The target is a bacterial DUF5659 domain-containing protein, and the sequence here may be just one domain of it. The site is mainly a helical face near the C-terminus, together with a neighboring strand and the chain's tail.

Target sequence: MKKENFKEITDKDLMVFLVAKGLKIVKIKKDPERNRSLVYFNDTAELENAVLAYTNKEEINYGDYIAAEKRVKTLLSMQKMN

Starting nanobody (VHH): QWQLVESGGGLVQAGGSLRLSCTASGFTISGYVLGWYRQTAGNEREWVAFILDDGDTYYADSVKGRFTISRDNAKNTVYLQMNSLKPEDTAVYYCAALELTEDGDYLNAYWGQGTPVTVSS

Predicted starting complex, target first:
Amino acid sequence: MKKENFKEITDKDLMVFLVAKGLKIVKIKKDPERNRSLVYFNDTAELENAVLAYTNKEEINYGDYIAAEKRVKTLLSMQKMN
Amino acid sequence: QWQLVESGGGLVQAGGSLRLSCTASGFTISGYVLGWYRQTAGNEREWVAFILDDGDTYYADSVKGRFTISRDNAKNTVYLQMNSLKPEDTAVYYCAALELTEDGDYLNAYWGQGTPVTVSS
Repeated sequence: MKKENFKEITDKDLMVFLVAKGLKIVKIKKDPERNRSLVYFNDTAELENAVLAYTNKEEINYGDYIAAEKRVKTLLSMQKMN
Repeated sequence: QWQLVESGGGLVQAGGSLRLSCTASGFTISGYVLGWYRQTAGNEREWVAFILDDGDTYYADSVKGRFTISRDNAKNTVYLQMNSLKPEDTAVYYCAALELTEDGDYLNAYWGQGTPVTVSS
């Protein structure tokens, strides 16, 4: 069985930053104990660099950030619907 | 009137396949996020698959690799191809469309009436 390497992200601001840098959410799960969504990215060098850029408060294109925020909100909203 | 109508449910043996369809009327699906959900008696409705307006797809772990969601904007229809069906997939399947503001905030959700699927062992 091939194991995919995923990094779990729970910080919404970090999620949005990563998507704005062009990284793709590849998996979403609901955390039943915390009543929150868990979001996953491929655990790659690109992810490590983007997390470092976030930590260093690097500049980001405003339009990219707004589009990413909409995408993250969309996915979280779809998972909460019932 | 905005309406979603599911079809294609029925009885099938374990290991079999079904294709569900969901056709929208009163609006066009091209700008909407669409999903399939399912519900068994006594339980909350659970998500099965999402398809975004750009075509990206997401699946629940329980169906990943067996189910495929797709959309045909020209036919105003979203599909769920269900392969390698198991008795645990027995449920009423619902189609849903999510309406969002320009900022991505929830505005409305539109639900179909449901189509029952029974997978016999």

Numbering is sequential along each chain rather than following an antibody scheme. The target offers a basic patch (K70, R71, K73), a largely nonpolar stretch (T74, L75, M78, M81), and I25, K27 and I28 in and around the strand. All structures and outcomes below are computed, so every verdict on binding is a prediction from a modeled interface, not a measurement. Each mutant is built from, and compared with, the incumbent, meaning the best design so far.

## Mutant 1: Y58L

Y58L, in CDR2, ranks worse than the starting design. The tyrosine lies against target I25, I28 and L75, spanning the strand region and the helix. Leucine keeps I28 and picks up V26, but lets go of I25 and L75. It is probably too short to bridge both surfaces, and Y58 stays.

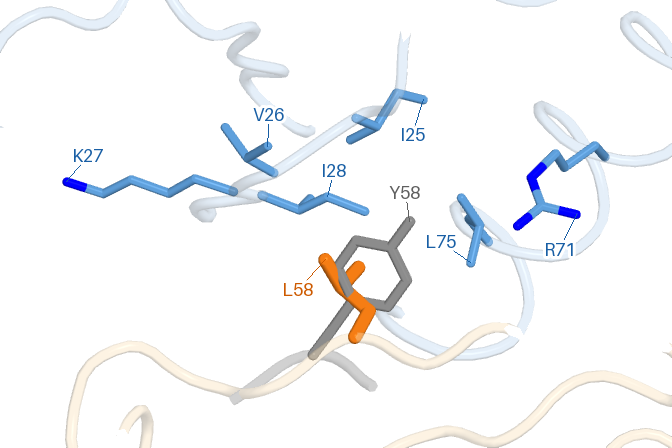
Y58L near target I25, V26, I28 and L75, with the old side chain gray, the new one orange and target residues blue. Dashes in these pictures mark polar contacts in a single prediction; some don't hold up in repeat predictions, and the text doesn't count them.

## Mutant 2: G104E

G104E, in CDR3, leaves predicted affinity about the same. The glycine only grazes target K70, K73 and T74, while glutamate rests against K73 without forming a salt bridge. Elsewhere, binder D61 loses its salt bridge to target K27 and binder L98 loses target S77, which may offset any gain. The mutation is dropped.

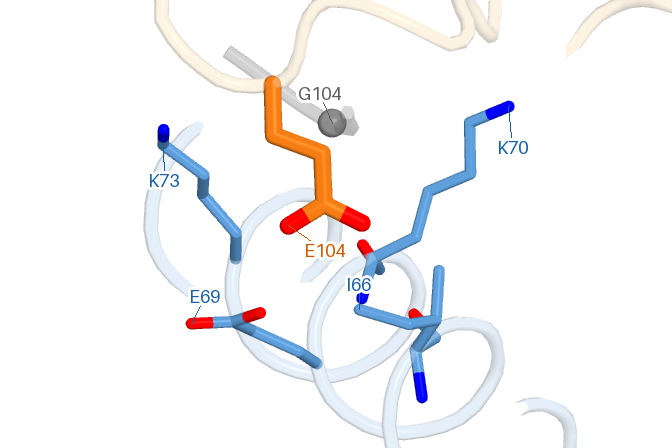
G104E beside target I66, E69, K70 and K73.

## Mutant 3: D103R

D103R, in CDR3, outperforms the incumbent in silico and is carried forward. Both side chains make only glancing contact with target K70 and K73 in these models, so the contacts don't explain the gain.

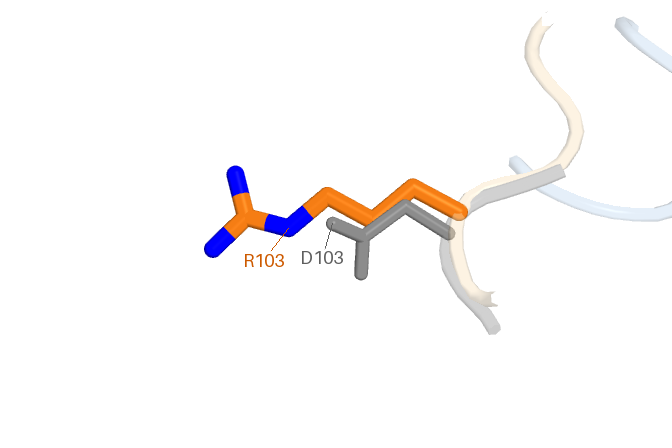
D103R, with no target residue close enough to be drawn.

## Mutant 4: G104Q and D105S

The CDR3 pair G104Q and D105S is disfavored by the calculation. Q104 finds no steady partner, and S105 gives up the aspartate's salt bridge to target K73, although binder L107 gains contact with target S77. The lost charge pair is the likely cost, but the two mutations aren't separated. Neither is kept.

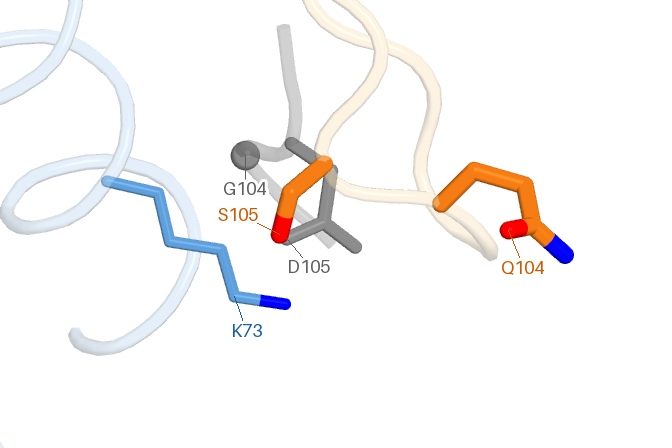
G104Q and D105S near target K73, with the old binder laid onto the new pose.

## Mutant 5: A109L

A109L, in CDR3, is predicted to be tolerated, with no real gain. Alanine already touches target M81, and leucine reaches nothing further, while binder L98 slips off target S77. The extra bulk seems unnecessary, and A109 remains.

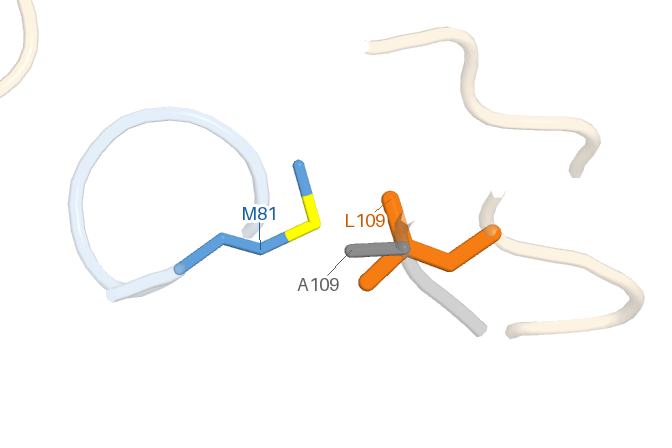
A109L next to target M81.

## Mutant 6: F50W

With F50W, in CDR2, the design ranks level with the incumbent. Tryptophan keeps the phenylalanine's contacts with target M78 and Q79 and adds I28 and L75, and binder E44 gains a salt bridge to target K30. The wider footprint brings no predicted benefit, so F50 is retained.

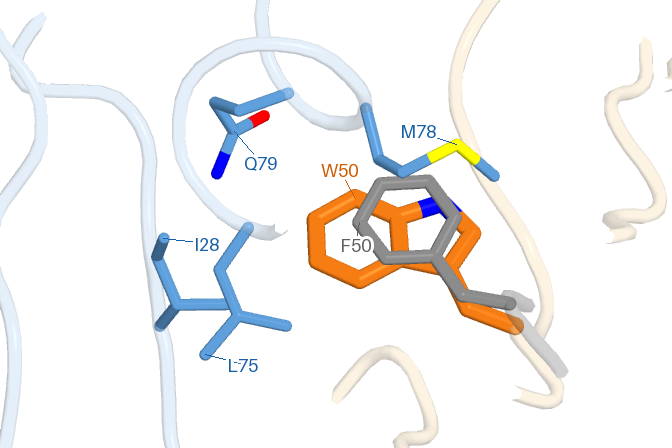
F50W among target I28, L75, M78 and Q79.

## Mutant 7: L100M and Y106L

Combining L100M and Y106L in CDR3 gives higher predicted affinity, and both join D103R in the incumbent. Methionine sits against target T74 as leucine did, and position 106 has no stable target contact before or after. What is new is a backbone hydrogen bond between binder R103 and target K73. The loop may settle more favorably, but neither mutation can be credited alone.

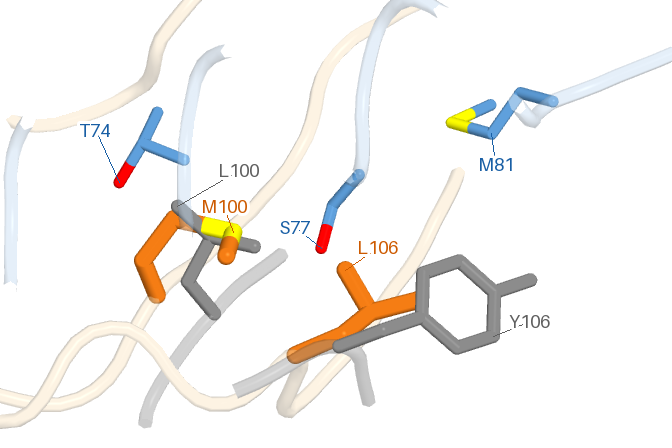
L100M and Y106L with target T74, S77 and M81.

## Mutant 8: D56W

D56W, in CDR2, underperforms in silico and is set aside. The aspartate forms a salt bridge with target R71, whereas tryptophan can only lean against it. Binder L52 also loses target L75, binder F50 loses target Q79, and binder Y58 loses a hydrogen bond to R71. New contacts, including a salt bridge from binder D53 to target K70, apparently don't compensate.

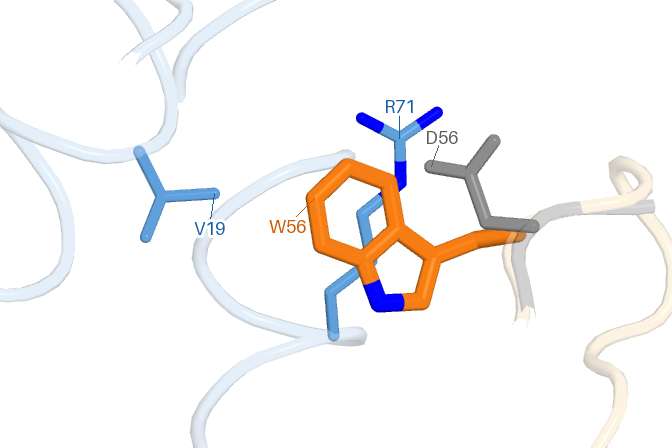
D56W with target V19 and R71, the old binder overlaid on the new pose.

## Mutant 9: D56Y

Predicted affinity is lower with D56Y as well. Again a ring rests on target R71 in place of the salt bridge, and again binder L52 and F50 lose target L75 and Q79, respectively. Such similar behavior from two aromatics suggests that this spot suits a small, negatively charged side chain. D56 stays.

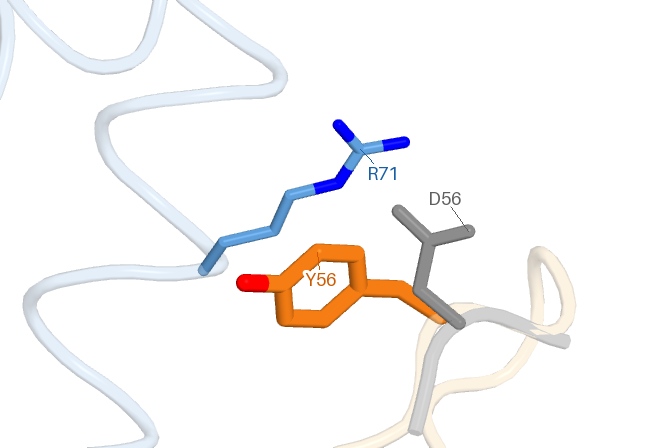
D56Y beside target R71, with the old binder superimposed on the new pose.

## Mutant 10: L52S and D56W

L52S together with D56W, both in CDR2, ranks far worse, and neither is adopted. The salt bridge from position 56 to target R71 is gone, and serine has no lasting contact where leucine covered target R71 and L75. Binder Y58 also loses target I28. Since D56W alone costs less, L52S appears to add damage in this background, plausibly by removing nonpolar cover from the helix.

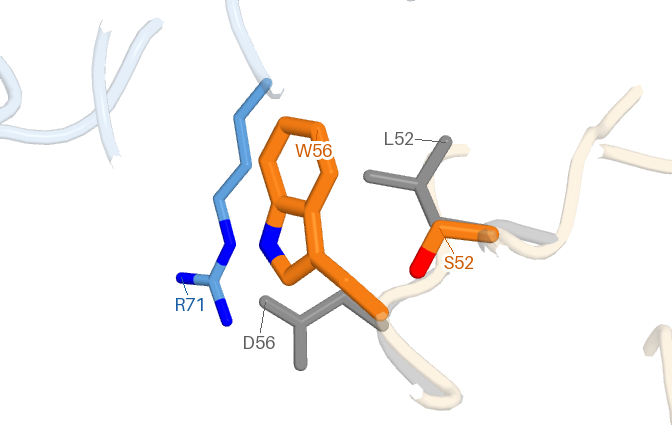
L52S and D56W near target R71, with the old binder laid onto the new pose.

## Mutant 11: G35L

G35L, in CDR1, is predicted to be damaging. Glycine just brushes target M78, and leucine does little more with M78 and M81. The neighbors rearrange: among other changes, binder F50 trades target Q79 for L75, and binder Y58 moves its hydrogen bond from target R71 to the backbone of I25. The added bulk may disturb the surrounding side chains without making a useful contact itself, and glycine is kept.

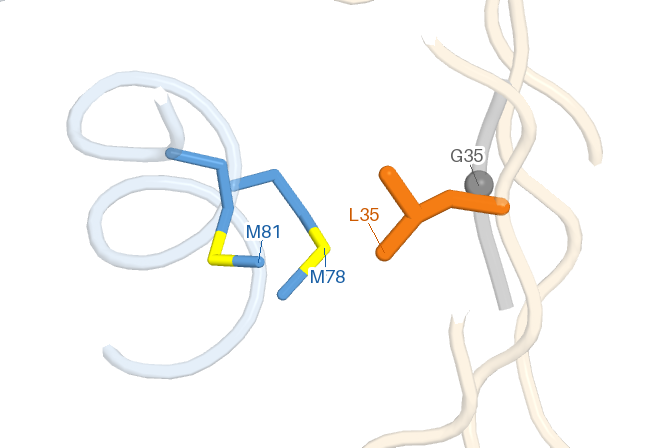
G35L near target M78 and M81.

## Mutant 12: V33A

V33A, in CDR1, is favored by the calculation and enters the incumbent. Valine contacts target T74 and M78, while alanine keeps only M78. A smaller side chain might let the helix sit more comfortably, but the contacts alone don't account for the improvement.

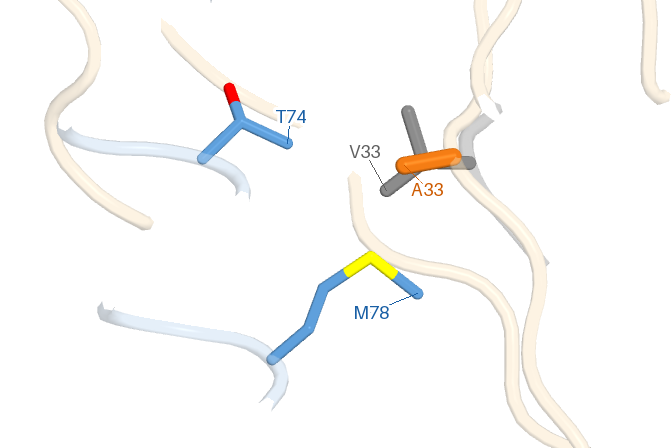
V33A facing target T74 and M78.

## Mutant 13: F50T

F50T makes no appreciable difference to the ranking. Threonine holds on to target M78 but loses Q79, and the salt bridge between binder D61 and target K27 disappears. With tryptophan also neutral earlier, position 50 seems permissive about size, though all three residues do touch M78. The incumbent keeps F50.

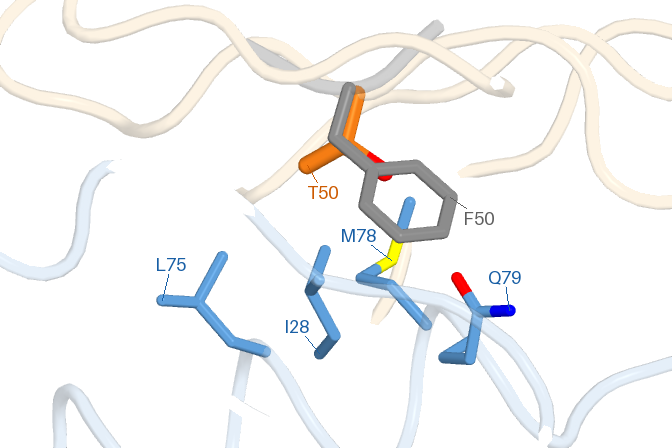
F50T with target I28, L75, M78 and Q79.

## Mutant 14: R103Y

R103Y performs on a par with the incumbent in silico. In the incumbent's model, R103 now lies against target I66, forms a salt bridge with E69 and has the backbone hydrogen bond to K73. Tyrosine preserves all but the salt bridge, so positive charge looks dispensable. The earlier gain from D103R may instead reflect a larger side chain or the removal of aspartate. R103 stays.

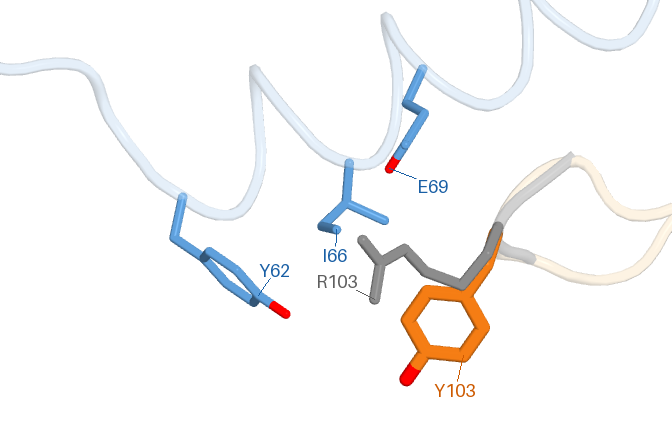
R103Y near target Y62, I66 and E69.

## Mutant 15: Y58N and L98D

Y58N in CDR2 plus L98D in CDR3 gives much lower predicted affinity, and both are discarded. Asparagine hardly reaches target I25, I28 and L75, which the tyrosine covered. D98 hydrogen-bonds to target S77 but puts a charge against M78 and M81, where shedding water is probably costly. Binder A109 also loses target M81, and binder E44 loses a hydrogen bond to target N82. Either mutation could hurt, and their shares are unknown.

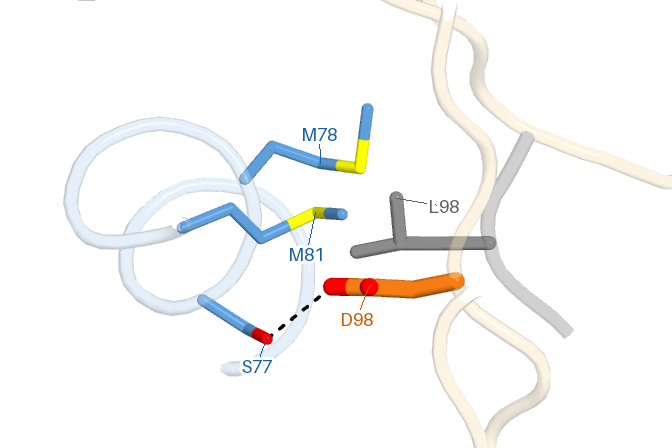
L98D beside target S77, M78 and M81.

## Mutant 16: E102D and R103Y

The calculation is indifferent to E102D with R103Y, both in CDR3. The shorter acid keeps the salt bridge to target K70. Y103 retains target I66 but lacks the arginine's salt bridge to E69 and the backbone hydrogen bond to K73, so neither looks essential here. The incumbent is unchanged.

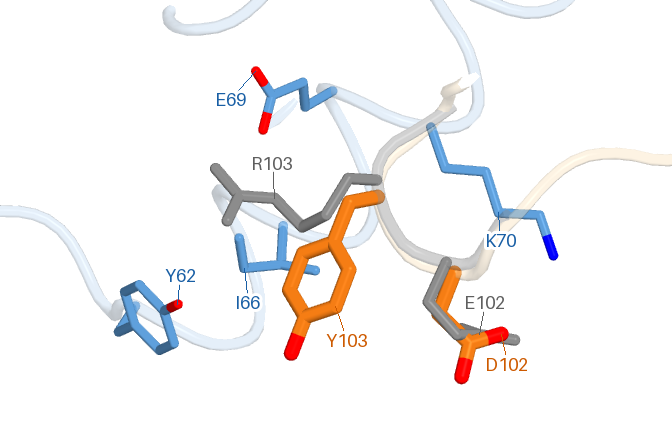
E102D and R103Y with target Y62, I66, E69 and K70.

## Mutant 17: L34I

L34I, in CDR1, ranks about the same and is not taken up. Both isomers scarcely touch target M78. This position usually points into the nanobody's core, which would fit a conservative swap having little effect.

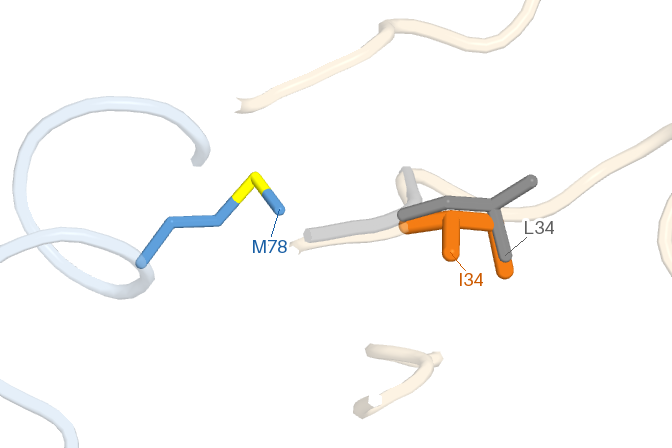
L34I near target M78.

## Mutant 18: T101S

T101S, in CDR3, is predicted to be neutral. Threonine and serine each only skim target K70, so the methyl group seems to contribute little. T101 remains.

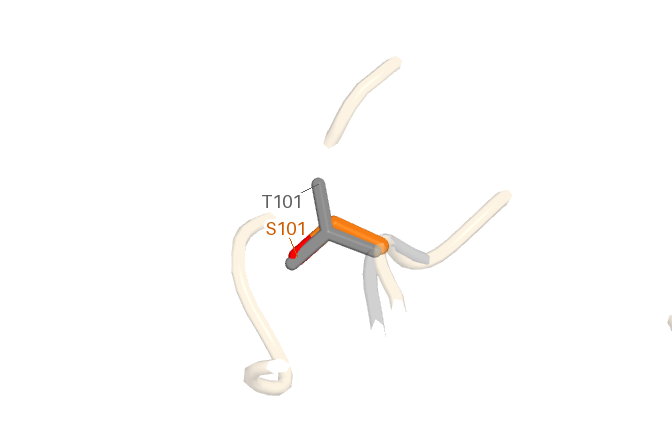
T101S, with no target residue near enough to be shown.

## The best design and what the target wants

The best design overall is mutant 12, which carries V33A, L100M, D103R and Y106L. It ranks far better than the start, and its interface is predicted with confidence.

Final sequence: QWQLVESGGGLVQAGGSLRLSCTASGFTISGYALGWYRQTAGNEREWVAFILDDGDTYYADSVKGRFTISRDNAKNTVYLQMNSLKPEDTAVYYCAALEMTERGDLLNAYWGQGTPVTVSS

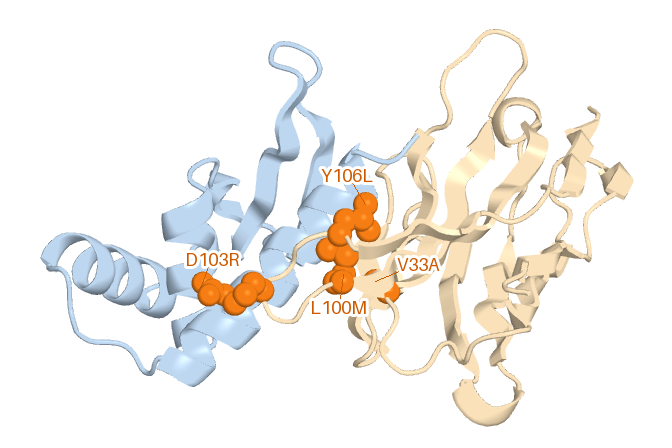
The whole final complex, with the target pale blue, the binder pale orange and side chains that differ from the start as orange spheres.

The predictions favor a nonpolar center with acidic residues along its edge. In the center, binder Y58 spans target I25, I28 and L75, binder L52 covers target R71 and L75, and binder L98 meets target M78 and M81. The binder's framework residues Y37, W47 and W111 extend this surface, though they were not varied. At the edge, binder D54 and D56 pair with target R71, binder E102 with target K70, and binder D105 with target K73.

The calculation also prefers small residues facing target M78, with alanine at binder position 33 and glycine at 35. In CDR3 it favors M100 and L106 as a pair, and arginine over aspartate at 103, where tyrosine does about as well as arginine. Binder positions 34, 50, 101 and 109 accept the substitutions tried, without benefit.

The changes to avoid, by these predictions, are aromatics at 56, bulk at 35 and a shorter side chain at 58. On the less direct evidence of paired mutations, so are a small polar residue at 52, a charge at 98 and loss of the acid at 105.